# Fitting a nanobody to the RelE toxin

How does a binder cover a surface that is part oily and part polar? At this site on the addiction module toxin RelE, from Bacteria candidate phyla, hydrophobic side chains from helices and strands lay beside acidic residues and a serine-rich loop. Burying the oily parts can favor binding, but burying a polar group costs energy unless it finds a partner to replace water.

The target sequence: MPLDSSYSIVVDKKFHKYIEKNLPQQLKKVFDRKLGYLSENPSHPSLNTNPYNVSNKTLKYLGVDAVYEFYINRGFRCIFYVIRAKKQIILAFVGNHEDVKRRFG

The starting nanobody: QVQLVESGGGLVQAGGSLRLSCAASGFTLSLYPVHWYRQAPGKEREWVAAISKSGGRTHYADSVKGRFTISRDNAKNTVYLQMNSLKPEDTAVYYCNVFVPSYREPIGNYWGQGTQVTVSS

The two are predicted to dock like this:
């Protein structure tokens, strides 16, 4: 089921902390642009949003329907959750590949 | 300071109409998609409608399709929700919402204070 422009974006409580901790300063403008694409259309062609595979147990624990990712650049990505009944995307995490692995397994 | 202010709520009989407004100050609303949400007492906040920044794409929750119309007047920095054929189940506080995607500002949703809509039977 494709994500479309009806989805609003909310920010998880800790998301700003992950930006400060994990996202290099030189990538912040690129990230801003990618967030603009996401807000226009989560399926925007320039974004390359993909499902991020997590267990059904993890989805239930998080209270969400799906987990997705998009790349900020080759080394860094943003993780977001989807709640379809609320038409809601939750920005959850940003980091390099190892940071994401540590957080989500 | 970024601020959204909803207005136009009130008490109306079933079958009636209201037009809500969401006026922005401190930023240019035409740069962003705008969403309406509502929250009835004791319930979770529920998505109602969305409009693209140009106004060219609109989306509606199934429960309001055909009755509600979202529109925008970018010259007035305002988004509207026209609500027709109102039902008691539409009773809620209505909020507009904008996501501002900028790392230099707190990335986040901006919400208005809400405007109460009460539909009597």
């Amino acid at each position: 089921m494709p994500l479309d422009s009806s989805y609003s974006i909310v920010v998880d409580k800790k998301f700003h902390k992950y930006i400060e901790k994990n996202l290099p300063q030189q990538l912040k403008k690129v990230f801003d642009r990618k967030l603009g694409y996401l807000s226009e259309n989560p399926s925007h062609p320039s974004l390359n949003t993909n499902p991020y595979n997590v267990s059904n147990k993890t989805l239930k624990y998080l209270g969400v329907d799906a987990v997705y990712e998009f790349y900020i650049n080759r080394g860094f990505r943003c993780i977001f959750y989807v709640i379809r009944a609320k038409k809601q995307i939750i920005l959850a995490f940003v980091g390099n590949h190892e940071d994401v692995k540590r957080r989500f397994g | 300071q970024v601020q959204l202010v909803e207005s136009g709520g009130g008490l109306v009989q079933a079958g009636g109409s209201l037009r809500l407004s969401c006026a922005a100050s401190g930023f240019t609303l035409s740069l962003y998609p705008v969403h309406w949400y509502r929250q009835a007492p004791g319930k979770e906040r529920e998505w109602v409608a969305a409009i693209s920044k140009s106004g060219g794409r609109t989306h509606y929750a199934d429960s309001v399709k055909g009755r509600f119309t979202i529109s925008r007047d970018n010259a007035k920095n305002t988004v509207y929700l026209q609500m027709n054929s109102l039902k008691p189940e539409d009773t809620a506080v209505y909020y507009c919402n904008v996501f501002v995607p900028s790392y230099r500002e707190p990335i986040g949703n901006y919400w208005g204070q809400g405007t109460q809509v009460t539909v009597s039977s």

Every structure and binding outcome here was a prediction, with no affinity measurement behind it. Residues are numbered sequentially along each chain, without an antibody numbering scheme.

At the outset, the nanobody's CDR3 loop lay across the target's Val11, His16, Asp32 and Leu35, while CDR1, CDR2 and the framework met the target's N-terminal serines, Ser39 and Glu40. Each round tested one substitution in the incumbent, the best design up to then.

## Isoleucine 107 to leucine

We begin in CDR3, where changing isoleucine 107 to leucine made no real difference to predicted binding. Both residues touched the target's His16 and hydrogen-bonded to it through their backbone. Leucine traded the target's Ile19 and Leu35 for Val11, apparently an even exchange, and the starting design remained the incumbent.

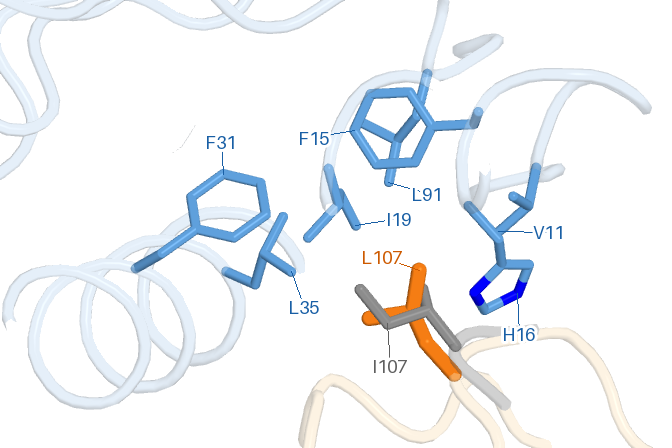
Isoleucine 107 to leucine near the target's Val11, His16, Ile19 and Leu35, with the old side chain gray, the new one orange and target residues blue. Throughout, dashed lines are the polar contacts of just the one model drawn; the discussion ignores those that don't recur across predictions.

## Arginine 57 to tryptophan

In CDR2, arginine 57 to tryptophan was expected to hurt. Arginine had only grazed the target's Ser5, whereas tryptophan lay against both Ser5 and Glu40. A large hydrophobic ring may have been poor company for these polar groups, and it was dropped.

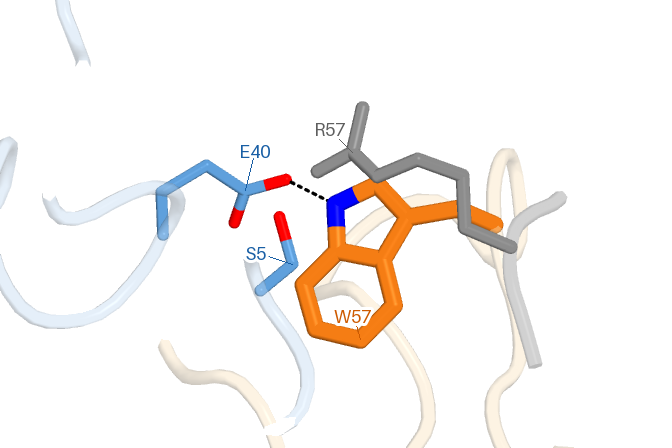
Arginine 57 to tryptophan, with the target's Ser5 and Glu40.

## Arginine 57 to glutamine

Arginine 57 to glutamine left predicted binding about where it was. Glutamine, like arginine, just brushed the target's Ser5. At this stage a neutral polar residue seemed to serve as well as a charged one, and arginine stayed.

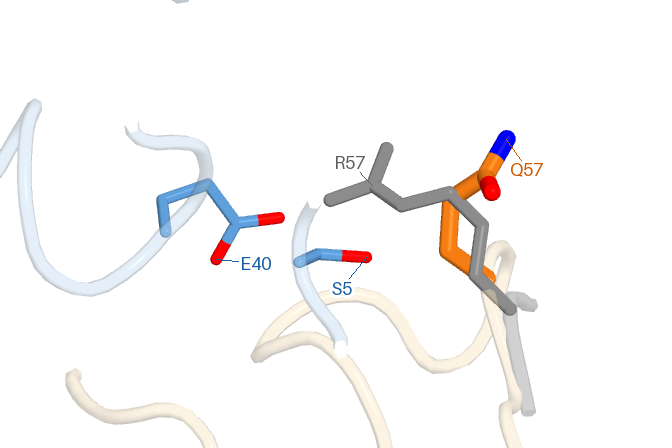
Arginine 57 to glutamine, with the target's Ser5 and Glu40.

## Isoleucine 107 to alanine

Cutting isoleucine 107 to alanine was expected neither to help nor to hurt. Alanine kept only a faint touch on the target's His16, losing the hydrogen bond and the contacts with Ile19 and Leu35. The binder's Phe99 also lost the target's Val11. Isoleucine was retained, though it had seemingly been contributing little.

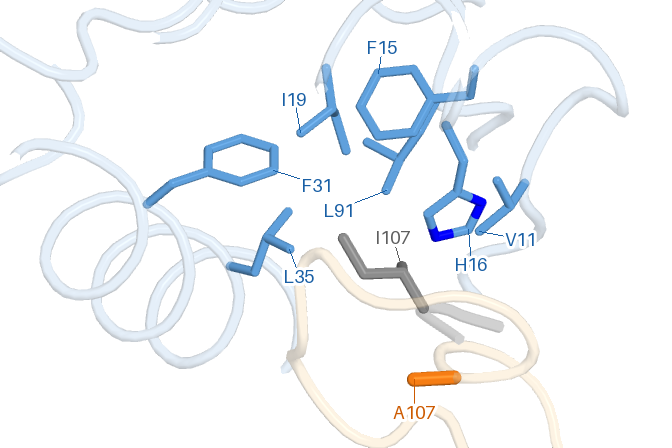
Isoleucine 107 to alanine, with the target's Val11, His16, Ile19 and Leu35.

## Lysine 53 to arginine

Lysine 53 to arginine, in CDR2, gave a poorer predicted binder. Lysine had formed a salt bridge with the target's Glu40. Arginine preserved the charge, but the variant could not be placed reliably, so the cause stayed unclear. Lysine was kept.

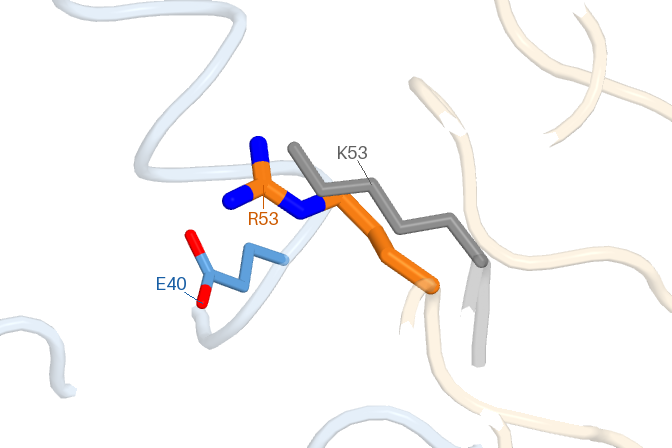
Lysine 53 to arginine, with the target's Glu40.

## Serine 102 to arginine

Predicted binding hardly moved when CDR3's serine 102 was changed to arginine. Serine's backbone had hydrogen-bonded to the target's Asp32, while arginine only skimmed that residue and formed no salt bridge. Placing a positive charge near an acid was apparently not enough, and the incumbent stood.

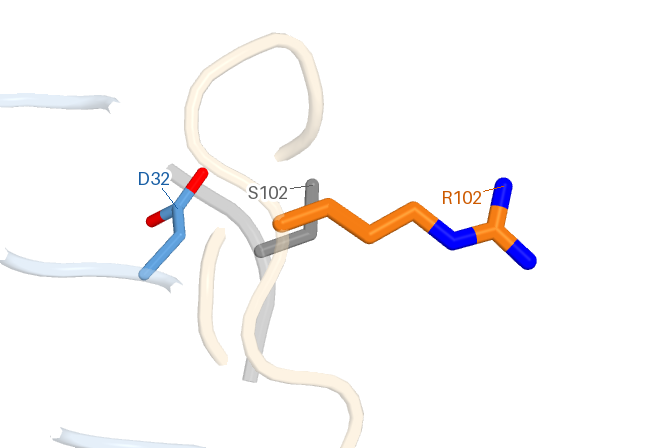
Serine 102 to arginine, with the target's Asp32.

## Tyrosine 103 to phenylalanine

Next door, tyrosine 103 to phenylalanine produced a comparable predicted binder. Tyrosine had rested against the target's Lys28, Lys29 and Asp32. Phenylalanine gave up Lys29, reached Ile19 and Phe31, and made a backbone hydrogen bond to Asp32. The hydroxyl looked dispensable, but with nothing gained overall, tyrosine stayed.

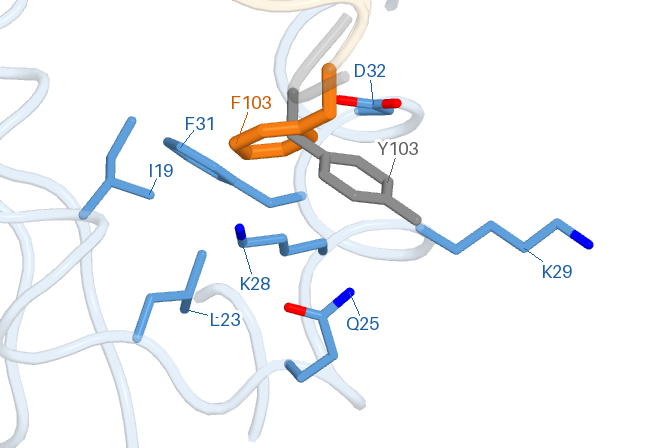
Tyrosine 103 to phenylalanine, with the target's Ile19, Lys28, Lys29, Phe31 and Asp32.

## Asparagine 109 to serine

Asparagine 109 to serine, late in CDR3, was expected to help, and this variant became the incumbent. Both residues hydrogen-bonded to the backbone of the target's Ile9 and touched Val10, so the contacts did not explain the gain. Perhaps the shorter side chain fitted beside the strand with less strain.

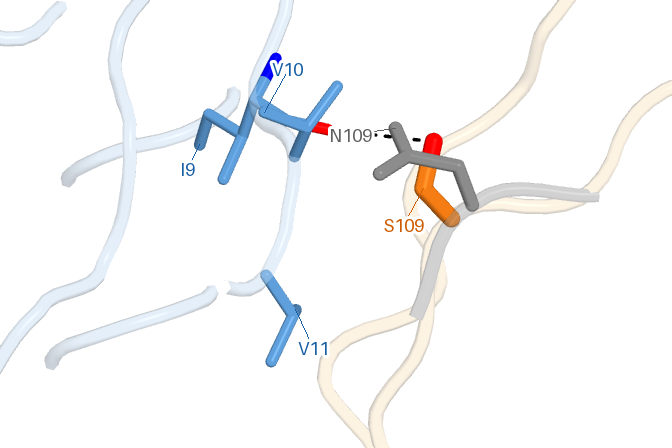
Asparagine 109 to serine, with the target's Ile9, Val10 and Val11.

## Proline 33 to phenylalanine

In CDR1, proline 33 to phenylalanine made a poorer predicted binder and was set aside. Proline had sat against the target's Ser39, but the new ring met Glu40 instead, and the binder's His35 lost contact with the target's Ser6 and Tyr7. The added bulk may have disturbed this polar region.

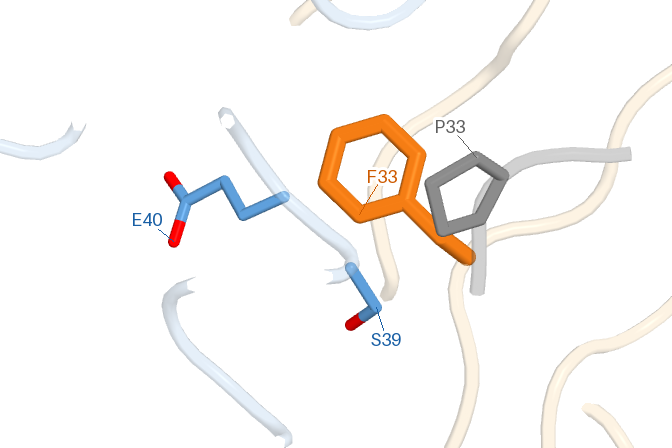
Proline 33 to phenylalanine, with the target's Ser39 and Glu40.

## Isoleucine 107 to phenylalanine

Changing isoleucine 107 to phenylalanine yielded a better predicted binder. In the incumbent, isoleucine had touched the target's Leu35 and made its backbone hydrogen bond to His16. Phenylalanine gave up that bond but spanned Val11, Phe15, His16 and Leu35. A broad ring probably filled this largely hydrophobic patch as isoleucine, leucine and alanine could not. It was carried forward.

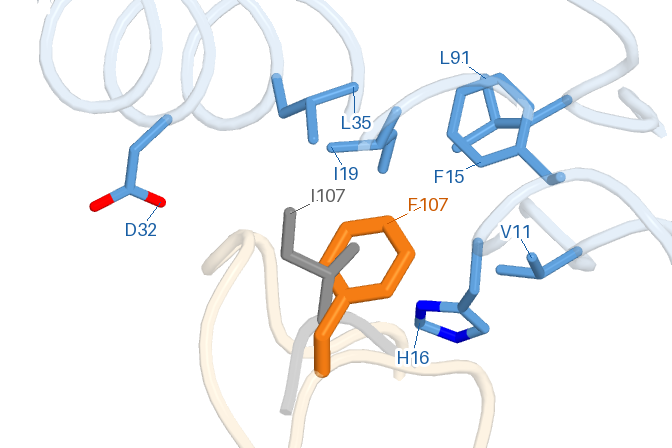
Isoleucine 107 to phenylalanine, with the target's Val11, Phe15, His16 and Leu35.

## Alanine 50 to histidine

Alanine 50 to histidine, in CDR2, was expected to hurt. Alanine had made only slight contact with the target's Ser5 and Ser6. Histidine pressed against Ser5, while the binder's His59 lost Ser6. That suggested crowding, and alanine remained.

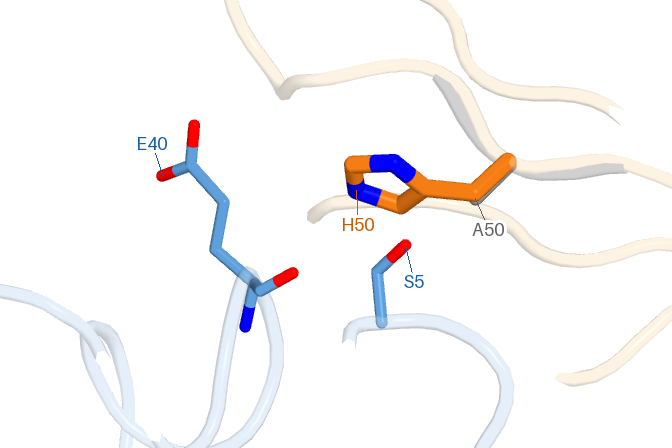
Alanine 50 to histidine near the target's Ser5 and Glu40, with the old binder laid onto the new pose.

## Tyrosine 103 to arginine

With tyrosine 103 changed to arginine, we had a better predicted binder and a new incumbent. Tyrosine had by now been touching just the target's Lys28. Arginine kept that contact and added a salt bridge to Asp32, which neither aromatic residue could offer.

The nanobody also settled differently. Its His35 left the target's Ser6 and Tyr7 for Ser5 and the backbone of Ser39, and its Pro33 reached the target's Glu40. The gain may therefore have reflected both the charge pair and the new seating.

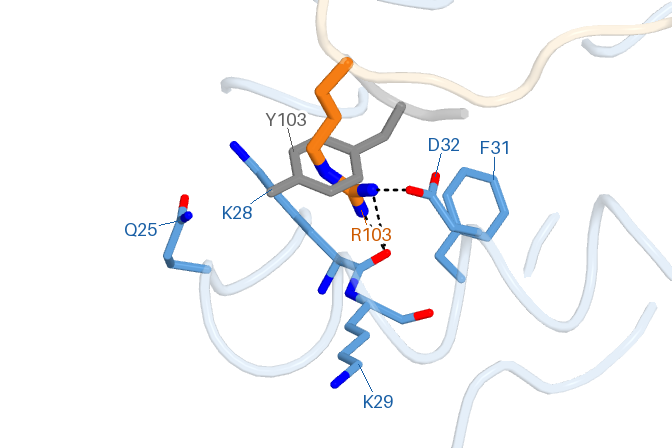
Tyrosine 103 to arginine, with the target's Lys28 and Asp32.

## Arginine 57 to leucine

Arginine 57 to leucine gave a poorer predicted binder and was rejected. In the new seating, arginine had a salt bridge to the target's Glu40, whereas leucine merely grazed Ser5. The nanobody moved, and its His35 returned to the target's Ser6, Tyr7 and Ser8. Taken with tryptophan and glutamine, this suggested that position 57 preferred a polar residue, with charge perhaps mattering once Glu40 was engaged.

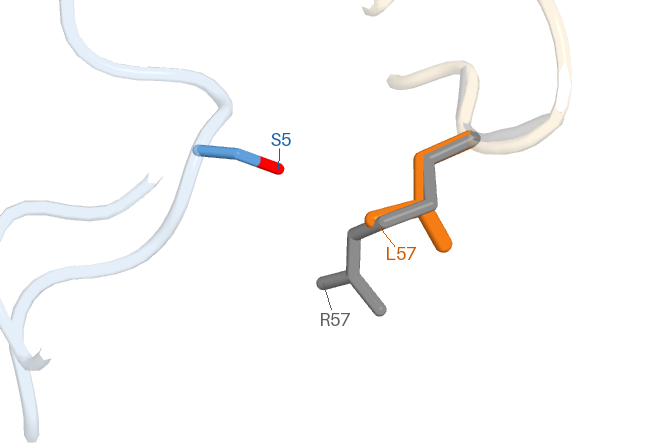
Arginine 57 to leucine near the target's Ser5, with the old binder laid onto the new pose.

## Phenylalanine 99 to tyrosine

In CDR3, phenylalanine 99 to tyrosine was expected to hurt badly. Phenylalanine had nestled among the target's Ile9, Val11, Leu35, Ser39 and Leu91. No trustworthy complex emerged for tyrosine, but a plausible reading was that this mostly oily pocket offered neither room nor a partner for a hydroxyl. Phenylalanine stayed.

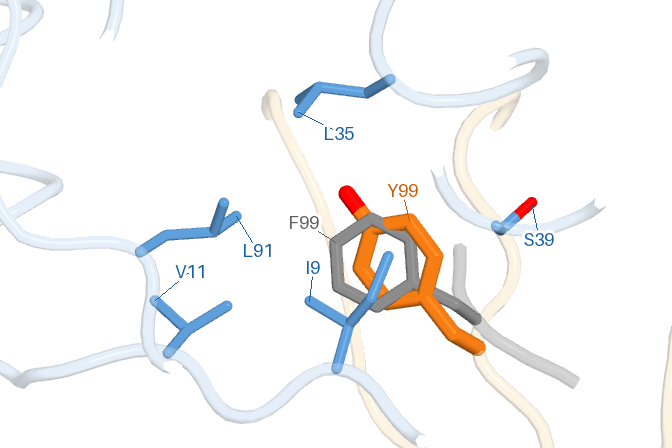
Phenylalanine 99 to tyrosine, with the target's Ile9, Val11, Leu35, Ser39 and Leu91.

## Histidine 35 to phenylalanine

A far poorer predicted binder came from changing CDR1's histidine 35 to phenylalanine. Histidine had hydrogen-bonded to the backbone of the target's Ser5 and Ser39. The variant's placement was uncertain, but phenylalanine's ring cannot make such bonds, which probably accounted for the loss. The incumbent was unchanged.

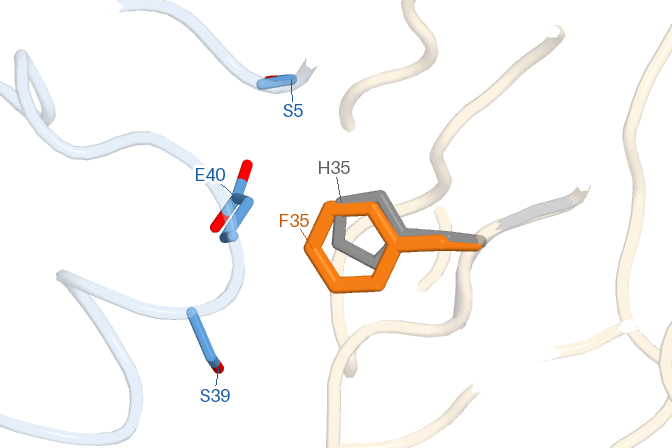
Histidine 35 to phenylalanine near the target's Ser5, Ser39 and Glu40, with the variant laid onto the earlier design's pose.

## Phenylalanine 107 to leucine

Phenylalanine 107 to leucine was expected to hurt. The ring had been lying against the target's Val11 and Phe15. Leucine instead touched His16 and Leu35 and restored the backbone hydrogen bond to His16. The nanobody also moved, and its His35 lost the bond to the target's Ser39. Leucine had earlier matched isoleucine, so this again pointed to the value of the ring, which was kept.

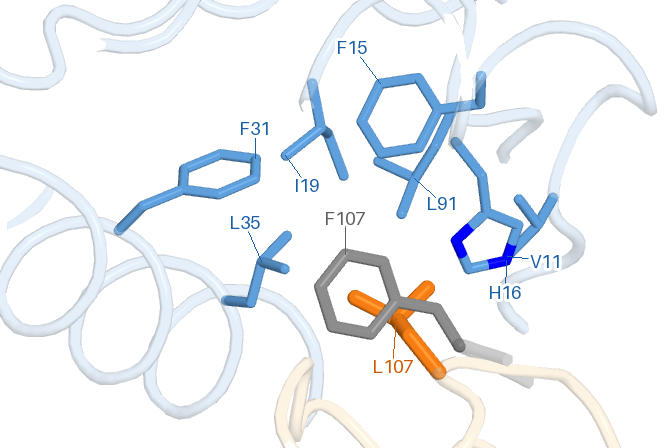
Phenylalanine 107 to leucine, with the target's Val11, Phe15, His16 and Leu35.

## Proline 101 to phenylalanine

Proline 101 to phenylalanine, in CDR3, was expected to help and was adopted. Proline had touched the target's Asp32 and Leu35, and phenylalanine extended that contact to Gly36. Glycine has no side chain, so it probably left room for a ring to lie along the helix. Elsewhere, the binder's Pro33 and Arg57 gained packing against the target's Ser39 and Glu40, respectively, while its Arg103 lost packing against Asp32 but kept the salt bridge.

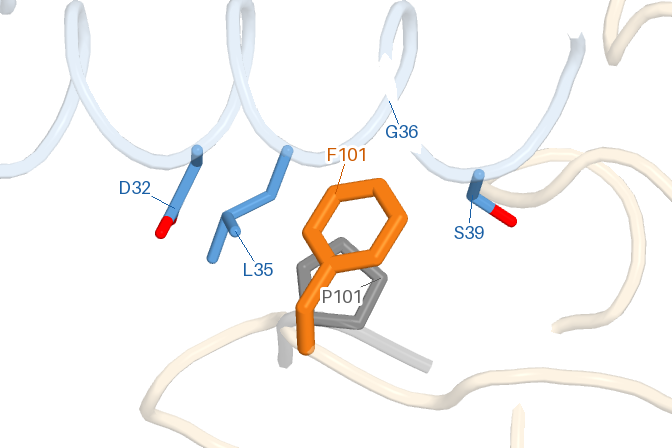
Proline 101 to phenylalanine, with the target's Asp32, Leu35, Gly36 and Ser39.

## The resulting design

That variant was the best overall, a far better predicted binder than the start, with a confidently modelled interface. It carried four substitutions, all in CDR3: asparagine 109 to serine, isoleucine 107 to phenylalanine, tyrosine 103 to arginine and proline 101 to phenylalanine.

Its sequence: QVQLVESGGGLVQAGGSLRLSCAASGFTLSLYPVHWYRQAPGKEREWVAAISKSGGRTHYADSVKGRFTISRDNAKNTVYLQMNSLKPEDTAVYYCNVFVFSRREPFGSYWGQGTQVTVSS

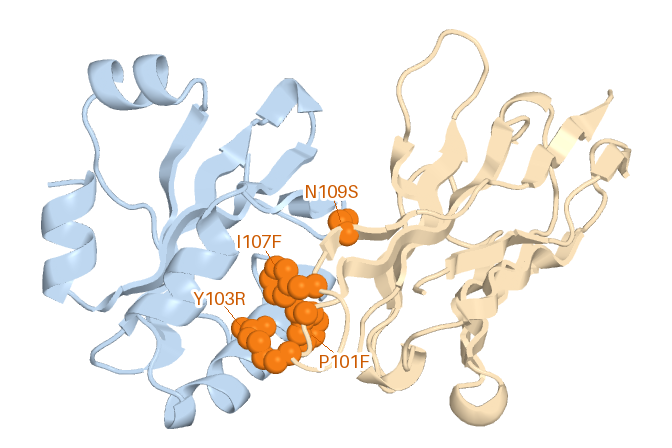
The whole final complex, with the target pale blue, the binder pale orange and side chains that differ from the start as orange spheres.

## What this target wants

The predictions favored phenylalanine rings over the target's hydrophobic center. The binder's Phe99 filled the pocket around Ile9, Val11, Leu35 and Leu91, its Phe107 covered Val11 and Phe15, and its Phe101 lay over Leu35 and Gly36.

Around that center, they favored polar side chains with definite partners. The binder's Arg103 and Arg57 paired with the target's Asp32 and Glu40, respectively. Its His35 bonded to the target's backbone at Ser5 and Ser39, and its small Ser109 did so at Ile9.

They argued against a hydroxyl on the binder's ring at 99, a nonpolar ring at 35, hydrophobic residues at 57, added bulk at 33 or 50, and arginine for lysine at 53. Extra contact alone was no guide: the models favored new rings over the hydrophobic center and disfavored them beside the target's N-terminal serines and Glu40.